# Fitting an antibody to a Clostridium Rho N-terminal domain protein

The target is a Rho termination factor N-terminal domain-containing protein from Clostridium, and the sequence used may be just one domain of it. The site lies toward its C-terminal end, where helices and loops present lysines and glutamates alongside leucines and glycines.

Target sequence: MWFLHIKNNTEWDIQDKEHQNRLLKDIDYKVIEKVEETKPALDYDTLSYAEIQAIAKEKGLKYNGIKKVELIESLKEGE

The binder is an antibody Fv, numbered sequentially along each chain rather than by an antibody convention.

Starting design: VH: EVQLVESGGGLVQPGGSLRLSCAASGFTFSDKSMHWVRQAPGKGLEWVASIRLRSGITYYADSVKGRFTISADTSKNTAYLQMNSLRAEDTAVYYCARFASDFSFGYWGQGTLVTVSS VL: DIQMTQSPSSLSASVGDRVTITCRASQSDVKNLAWYQQKPGKAPKLLIYSADKLESGVPSRFSGSRSGTDFTLTISSLQPEDFATYYCQQVYNNKYTFGQGTKVEIK

Modelled complex:
């Protein structure tokens, strides 16, 4: 369970349930929802041509008859 | 701060020509794509054209293909839309736009109005 | 070329209502879709990208979902600033298509 220390703006992941219960009652702390981490950017250079084509297809790009390097460039331009 | 500023709109007669500009700042221009999206008065959004700035590859909506040309000058951080053989149905506010995430238009200019009327 | 069927074309709702807008795509192999909000005289604002991901700075009452070729924008509790026109958008073969829009009005 994640907590924010309101005064110093520090974030703490508290796993011990007794500790969590103490912080739930502490006016200096509040429970926060951690936003799901954005996926790490794919390193397209580690993927096969077929994998790159599948990604391009799902995003709605032309993928047939396009060189792998050109597909990767197109995918990067959408970010 | 990403900024896009359109200019060059105005009143033009059918069959005429007009060139729109989109001045860009706050990002590395040459690594991106630039897009034109228009909206006729009281109507929905219509994509018009795109340019991939690194490769120079262009795409056009069927409604403008052969009449409009998208281009860019990377030394000026500016995209252009050359509009030829204008028709009354080309009357719209023209926005330039850029991707923010996953091929979605997160950055837009204020728009510039093009009126094609006798 | 892709066709986008957006529904409804307009709706009337009250503050606090749950609002649902749907886009149906003609192509099932494209999973990307964006949702935009537009107020009169303003440029569109991106709300949702990748069908279900919230753009930075957009309130959490907005959400997106996909089931096959059906994409849904939901506003969980309508606020006064949410009265606007909403558009979906997809890309297919590097061409971009918007839905016709849904105008959300005060009841």
């Amino acid at each position: 369970m994640w907590f924010l220390h309101i005064k110093n703006n520090t974030e703490w992941d508290i796993q011990d349930k007794e500790h969590q219960n103490r912080l739930l009652k502490d006016i200096d702390y509040k429970v926060i929802e951690k936003v799901e981490e954005t996926k790490p950017a794919l390193d397209y250079d580690t993927l096969s041509y077929a994998e790159i084509q599948a990604i391009a297809k799902e995003k709605g790009l032309k993928y047939n008859g396009i060189k792998k390097v050109e597909l990767i460039e197109s995918l990067k331009e959408g970010e | 701060e990403v900024q896009l500023v359109e200019s060059g709109g105005g009143l033009v007669q059918p069959g005429g020509s007009l060139r729109l500009s989109c001045a860009a700042s706050g990002f590395t221009f040459s690594d991106k794509s630039m897009h034109w999206v228009r909206q006729a008065p009281g109507k929905g959004l219509e994509w018009v054209a795109s340019i991939r700035l690194r490769s120079g590859i262009t795409y056009y909506a069927d409604s403008v293909k052969g009449r409009f040309t998208i281009s860019a000058d990377t030394s000026k951080n500016t995209a252009y839309l050359q509009m030829n053989s204008l028709r009354a149905e080309d009357t719209a506010v023209y926005y330039c736009a850029r991707f923010a995430s996953d091929f979605s238009f997160g950055y837009w200019g204020q728009g510039t109005l093009v009126t094609v009327s006798s | 070329d892709i066709q986008m069927t957006q529904s409804p074309s307009s709706l009337s709702a009250s503050v606090g209502d749950r609002v649902t807008i749907t886009c149906r795509a003609s192509q099932s192999d494209v999973k990307n879709l964006a949702w935009y909000q537009q107020k009169p005289g303003k440029a569109p604002k991106l709300l949702i990208y990748s069908a279900d991901k919230l753009e930075s700075g957009v309130p959490s009452r907005f959400s997106g979902s996909r089931s096959g070729t059906d994409f849904t924008l939901t506003i969980s509790s309508l606020q006064p600033e949410d009265f606007a026109t909403y558009y979906c958008q997809q890309v297919y073969n590097n061409k971009y298509t918007f839905g016709q829009g849904t105008k959300v009005e005060i009841k």

All structures and binding outcomes here are computed, not measured. Each trial alters the template, meaning the best design so far, and is compared with it.

## The center of the site and its flanks

What happens with F to Y at heavy-chain position 103? This CDR-H3 phenylalanine rests against target K59, L61, L75 and G78, and shares a backbone hydrogen bond with G78.

Prediction: The variant ranks far lower, and no reliable binding arrangement emerges. The added hydroxyl may be hard to accommodate beside the leucines in this design, but there are no contacts to confirm that.

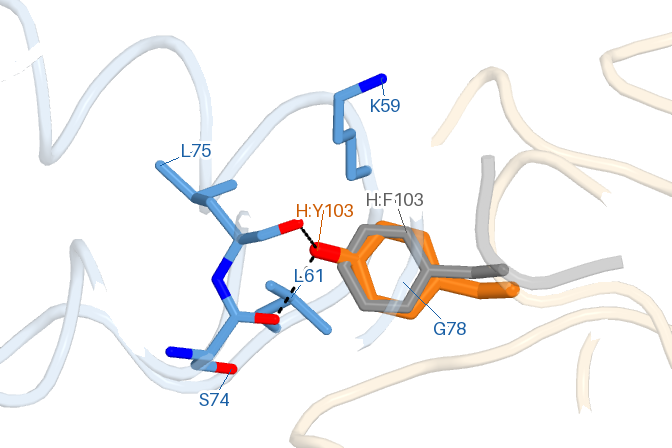
Heavy-chain F to Y at position 103 near target K59, L61, L75 and G78, with the old side chain gray, the new one orange and target residues blue. Here and below, any dashes link polar atoms that lie close in one sampled model; the text follows the consensus of the predictions, so the two can differ.

How does K to H at light-chain position 31 fare? The lysine, in CDR-L1, meets target E58 through packing, a salt bridge and a backbone hydrogen bond.

Prediction: The change is predicted to be neutral, and the template stays. Histidine keeps only the packing on E58, while light-chain N32 gains a hydrogen bond to the target K59 backbone. The salt bridge seems dispensable, perhaps because it is exposed to water.

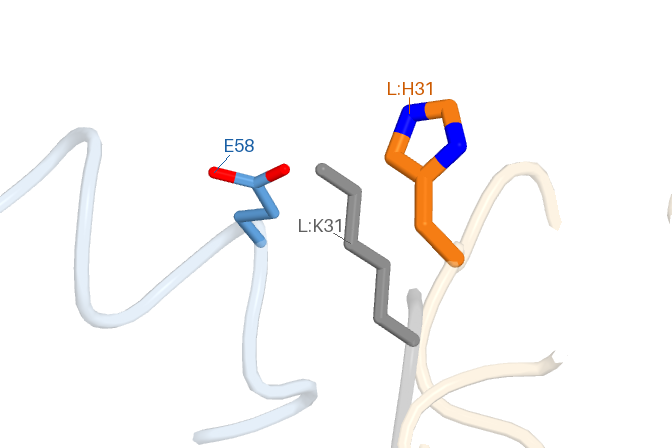
Light-chain K to H at position 31, beside target E58.

What about N to F at light-chain position 94? This CDR-L3 asparagine touches target L61 and hydrogen bonds to the backbones of G60 and K62.

Prediction: It scores below the template. The binder shifts, and phenylalanine lies against target L61 and S74 without either hydrogen bond. Extra nonpolar surface apparently cannot replace that polar fit to the loop.

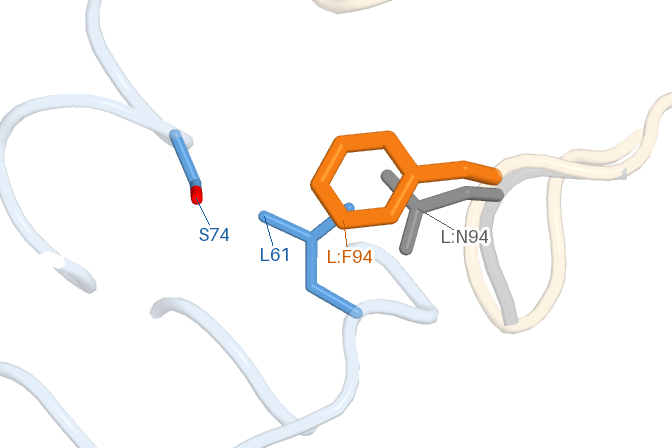
Light-chain N to F at position 94 with target L61 and S74, the old binder overlaid on the new pose.

What follows from R to Y at heavy-chain position 54? The arginine, in CDR-H2, only grazes target E73 and E77.

Prediction: The design ranks lower. Tyrosine merely brushes E77. Losing positive charge near glutamates could contribute, but such faint contacts do not explain the result.

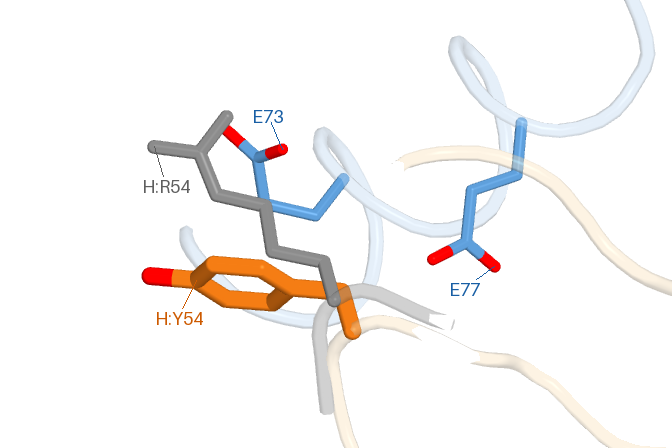
Heavy-chain R to Y at position 54, near target E73 and E77.

How does K to Y at light-chain position 31 compare? The template still has the lysine paired with target E58.

Prediction: This change is predicted to be beneficial, and the variant becomes the template. The binder shifts, and tyrosine lies against both target K57 and E58, while light-chain D29 and V30 lose their contacts. The bond from light-chain N32 to target K59 appears again, as it does with histidine, so the advantage more likely comes from the larger ring covering the aliphatic stems of two helix residues.

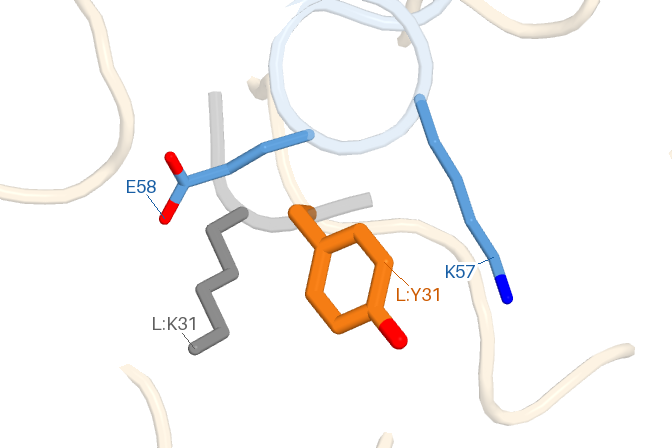
Light-chain K to Y at position 31, beside target K57 and E58.

## The glycine loop and the acidic tail

What comes of S to V at heavy-chain position 33 together with V to I at light-chain position 91? The CDR-H1 serine scarcely reaches target E77, and the CDR-L3 valine sits against target G60.

Prediction: The pair scores above the template, and both changes are carried forward. Heavy-chain V33 packs against E77, while light-chain I91 keeps the G60 contact. Heavy-chain F103 now also reaches E77, heavy-chain K32 and F99 reach target E79, and heavy-chain R52 gives up its packing on E77. A closer fit to the target's tail is a plausible reason, though this trial alone cannot divide the credit.

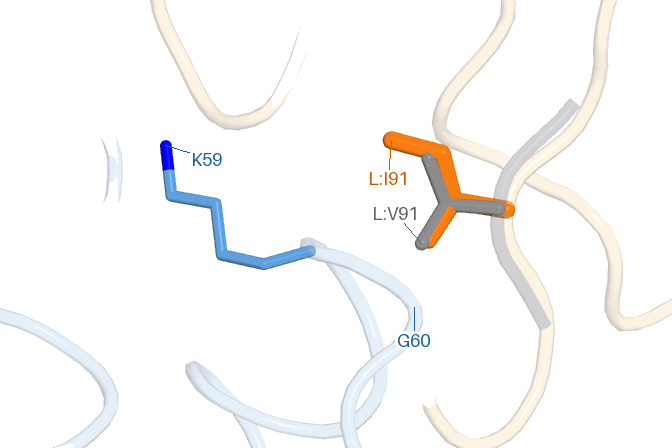
Light-chain V to I at position 91, with target K59 and G60.

What is the effect of Y to A at heavy-chain position 59 plus N to L at light-chain position 93? The tyrosine just brushes target K62, while the asparagine packs against K62 and makes a backbone hydrogen bond with G60.

Prediction: The pair is predicted to be tolerated, with no gain, and is not kept. Alanine has no lasting contact. Leucine preserves both interactions and adds target Y63, consistent with a main-chain bond that does not need an asparagine side chain.

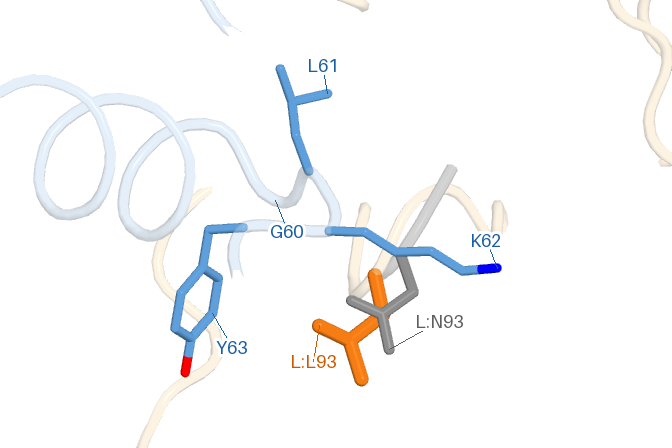
Light-chain N to L at position 93 along target G60 to Y63, the old binder overlaid on the new pose.

And Y to Q at light-chain position 92 with N to M at light-chain position 94? The tyrosine hardly meets target G60, whereas the asparagine bonds to the G60 and K62 backbones and touches L61.

Prediction: This design is far inferior by the score. Glutamine remains marginal, methionine only skims L61, and the heavy-chain contacts with target E79 disappear. Losing the hydrogen bonds at position 94 is a likely cause, echoing the phenylalanine trial, but the two changes are not separated.

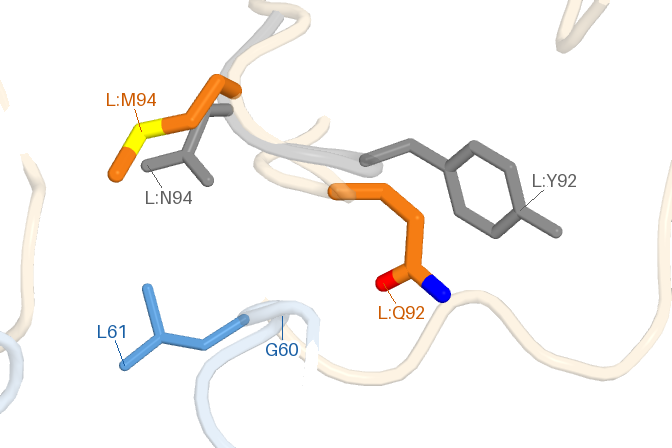
Light-chain N to M at position 94 and Y to Q at position 92 with target G60 and L61, the old binder overlaid on the new pose.

## The leucine patch and its surroundings

What does F to T at heavy-chain position 103 do? In this template the ring contacts target K59, L61, L75, E77 and G78.

Prediction: It is predicted to be highly damaging. Threonine retains L61 and G78 and hydrogen bonds to the K59 backbone, but no longer packs against L75 or E77, and the heavy chain lets go of target E79. It is probably too small to fill the space.

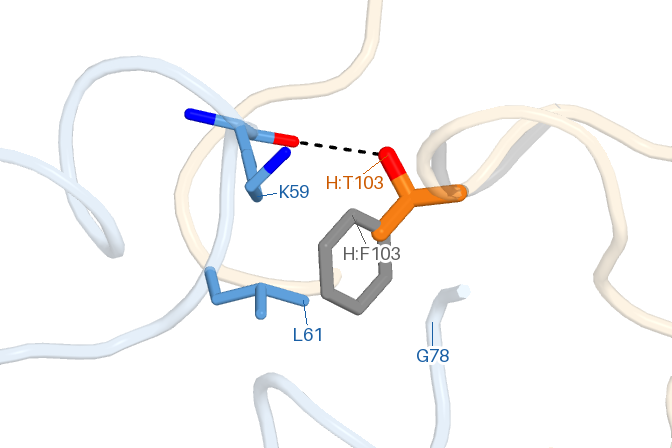
Heavy-chain F to T at position 103 with target K59, L61 and G78, the old binder overlaid on the new pose.

What if R to L at heavy-chain position 54 accompanies F to Y at heavy-chain position 103? The arginine is at the fringe of target E73 and E77, and the phenylalanine covers L61, L75 and their neighbors.

Prediction: The combination ranks about level with the template, which stays. Leucine packs against E73, and heavy-chain R52 gains a salt bridge to that glutamate. Tyrosine finds hydrogen bonds to the target S74 and L75 backbones. Its hydroxyl thus seems acceptable when it has partners, although the leucine and the updated template both distinguish this from the first trial.

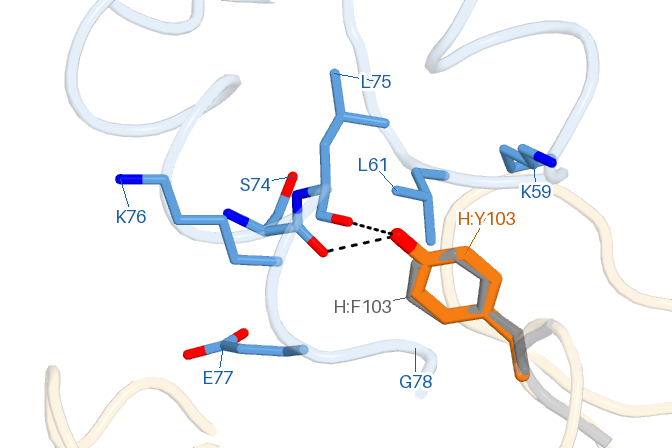
Heavy-chain F to Y at position 103, among target K59, L61, S74, L75 and G78.

How does F to Y at heavy-chain position 103 behave alongside Y to D at light-chain position 92? The phenylalanine occupies the target's leucine patch, and the original tyrosine lightly touches target G60.

Prediction: The variant scores far below the template and has no dependable placement on the target. Either change could be responsible, and no contacts are available to decide.

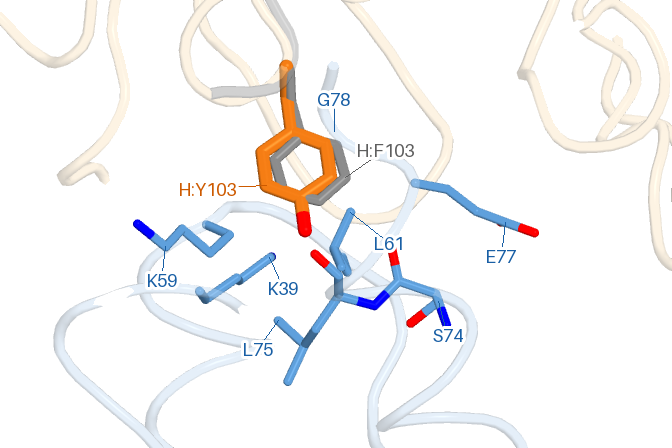
Heavy-chain F to Y at position 103 near target K59, L61, L75 and G78, the variant overlaid on the earlier design's pose.

What results from R to Q at heavy-chain position 52 with Y to F at heavy-chain position 59? The CDR-H2 arginine forms salt bridges with target E70 and E77 and rests on S74, while the tyrosine grazes target K62.

Prediction: The pair is predicted to be strongly deleterious. The binder moves to another surface, where both new residues contact target W12 and glutamine bonds to the E11 and D13 backbones. Removing the salt bridges may release the original site, though neither change is tested alone.

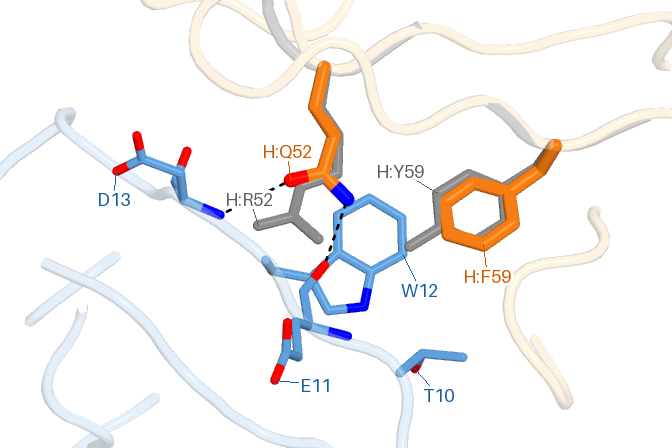
Heavy-chain R to Q at position 52 and Y to F at position 59 with target T10 to D13, the old binder overlaid on the new pose.

## The two CDR3 loops

What about I to V at light-chain position 91, restoring the starting residue? The isoleucine lies against target G60.

Prediction: It scores about the same, and the template keeps isoleucine. Valine makes the same contact, which suggests that the earlier paired gain comes mainly from heavy-chain V33.

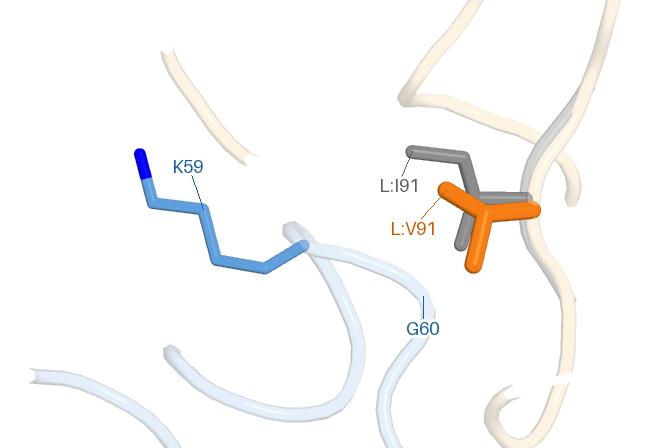
Light-chain I to V at position 91, with target K59 and G60.

How do F to I at heavy-chain position 103 and Y to R at light-chain position 92 perform? The phenylalanine spans target K59, L61, L75, E77 and G78, and the tyrosine is only just within reach of target G60.

Prediction: Together they rank far lower. Isoleucine loses L75, E77 and the backbone bond to G78, arginine stays peripheral, and the target E79 contacts vanish. The resemblance to the threonine trial suggests that nonpolar character without a ring's reach is insufficient, though arginine may also contribute.

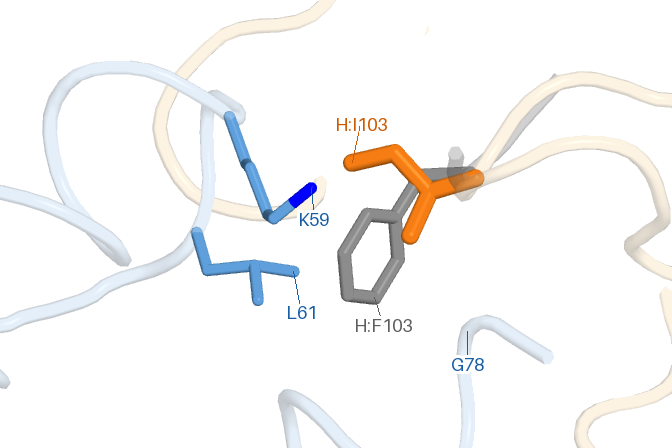
Heavy-chain F to I at position 103 with target K59, L61 and G78, the old binder overlaid on the new pose.

What happens with F to L at heavy-chain position 99 and N to G at light-chain position 94? The CDR-H3 phenylalanine rests on target G78 and E79, and the asparagine engages target G60, L61 and K62.

Prediction: The design is inferior by the score. Leucine only skims target E77, and glycine keeps just the backbone bond to G60. Light-chain Y31 also loses target K57, which forms a salt bridge with light-chain D29. Both smaller residues give up contacts, so either may account for the drop.

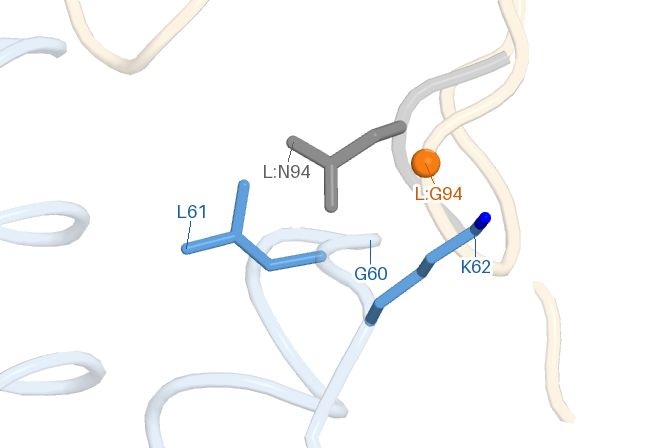
Light-chain N to G at position 94, beside target G60, L61 and K62.

## The whole interface

The best design carries light-chain Y31 and I91 and heavy-chain V33. It ranks far higher than the start, and its predicted interface is moderately confident.

Final design: VH: EVQLVESGGGLVQPGGSLRLSCAASGFTFSDKVMHWVRQAPGKGLEWVASIRLRSGITYYADSVKGRFTISADTSKNTAYLQMNSLRAEDTAVYYCARFASDFSFGYWGQGTLVTVSS VL: DIQMTQSPSSLSASVGDRVTITCRASQSDVYNLAWYQQKPGKAPKLLIYSADKLESGVPSRFSGSRSGTDFTLTISSLQPEDFATYYCQQIYNNKYTFGQGTKVEIK

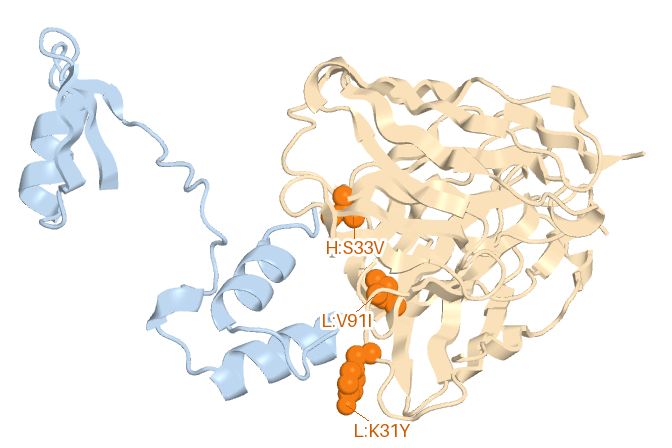
The final complex, with the target pale blue, the binder pale orange and side chains that differ from the start as orange spheres.

The predictions favor an aromatic ring at heavy-chain position 103 over target L61 and L75, with phenylalanine more dependable than tyrosine. Along target G60 to K62, they favor backbone hydrogen bonds from light-chain positions 93 and 94, with asparagine at 94 and more freedom at 93. Valine or isoleucine serves at light-chain position 91.

On the flanks, they favor light-chain Y31 across target K57 and E58, and a small nonpolar residue, valine, at heavy-chain position 33 against target E77. The best design also pairs heavy-chain D102 with target K59 and heavy-chain R52 with E70 and E77, and lays heavy-chain F99 over G78 and E79.

The predictions argue against shrinking heavy-chain F103, replacing light-chain N94 or putting tyrosine at heavy-chain position 54. On the weaker evidence of paired changes, they also discourage altering heavy-chain R52, heavy-chain F99 or light-chain Y92.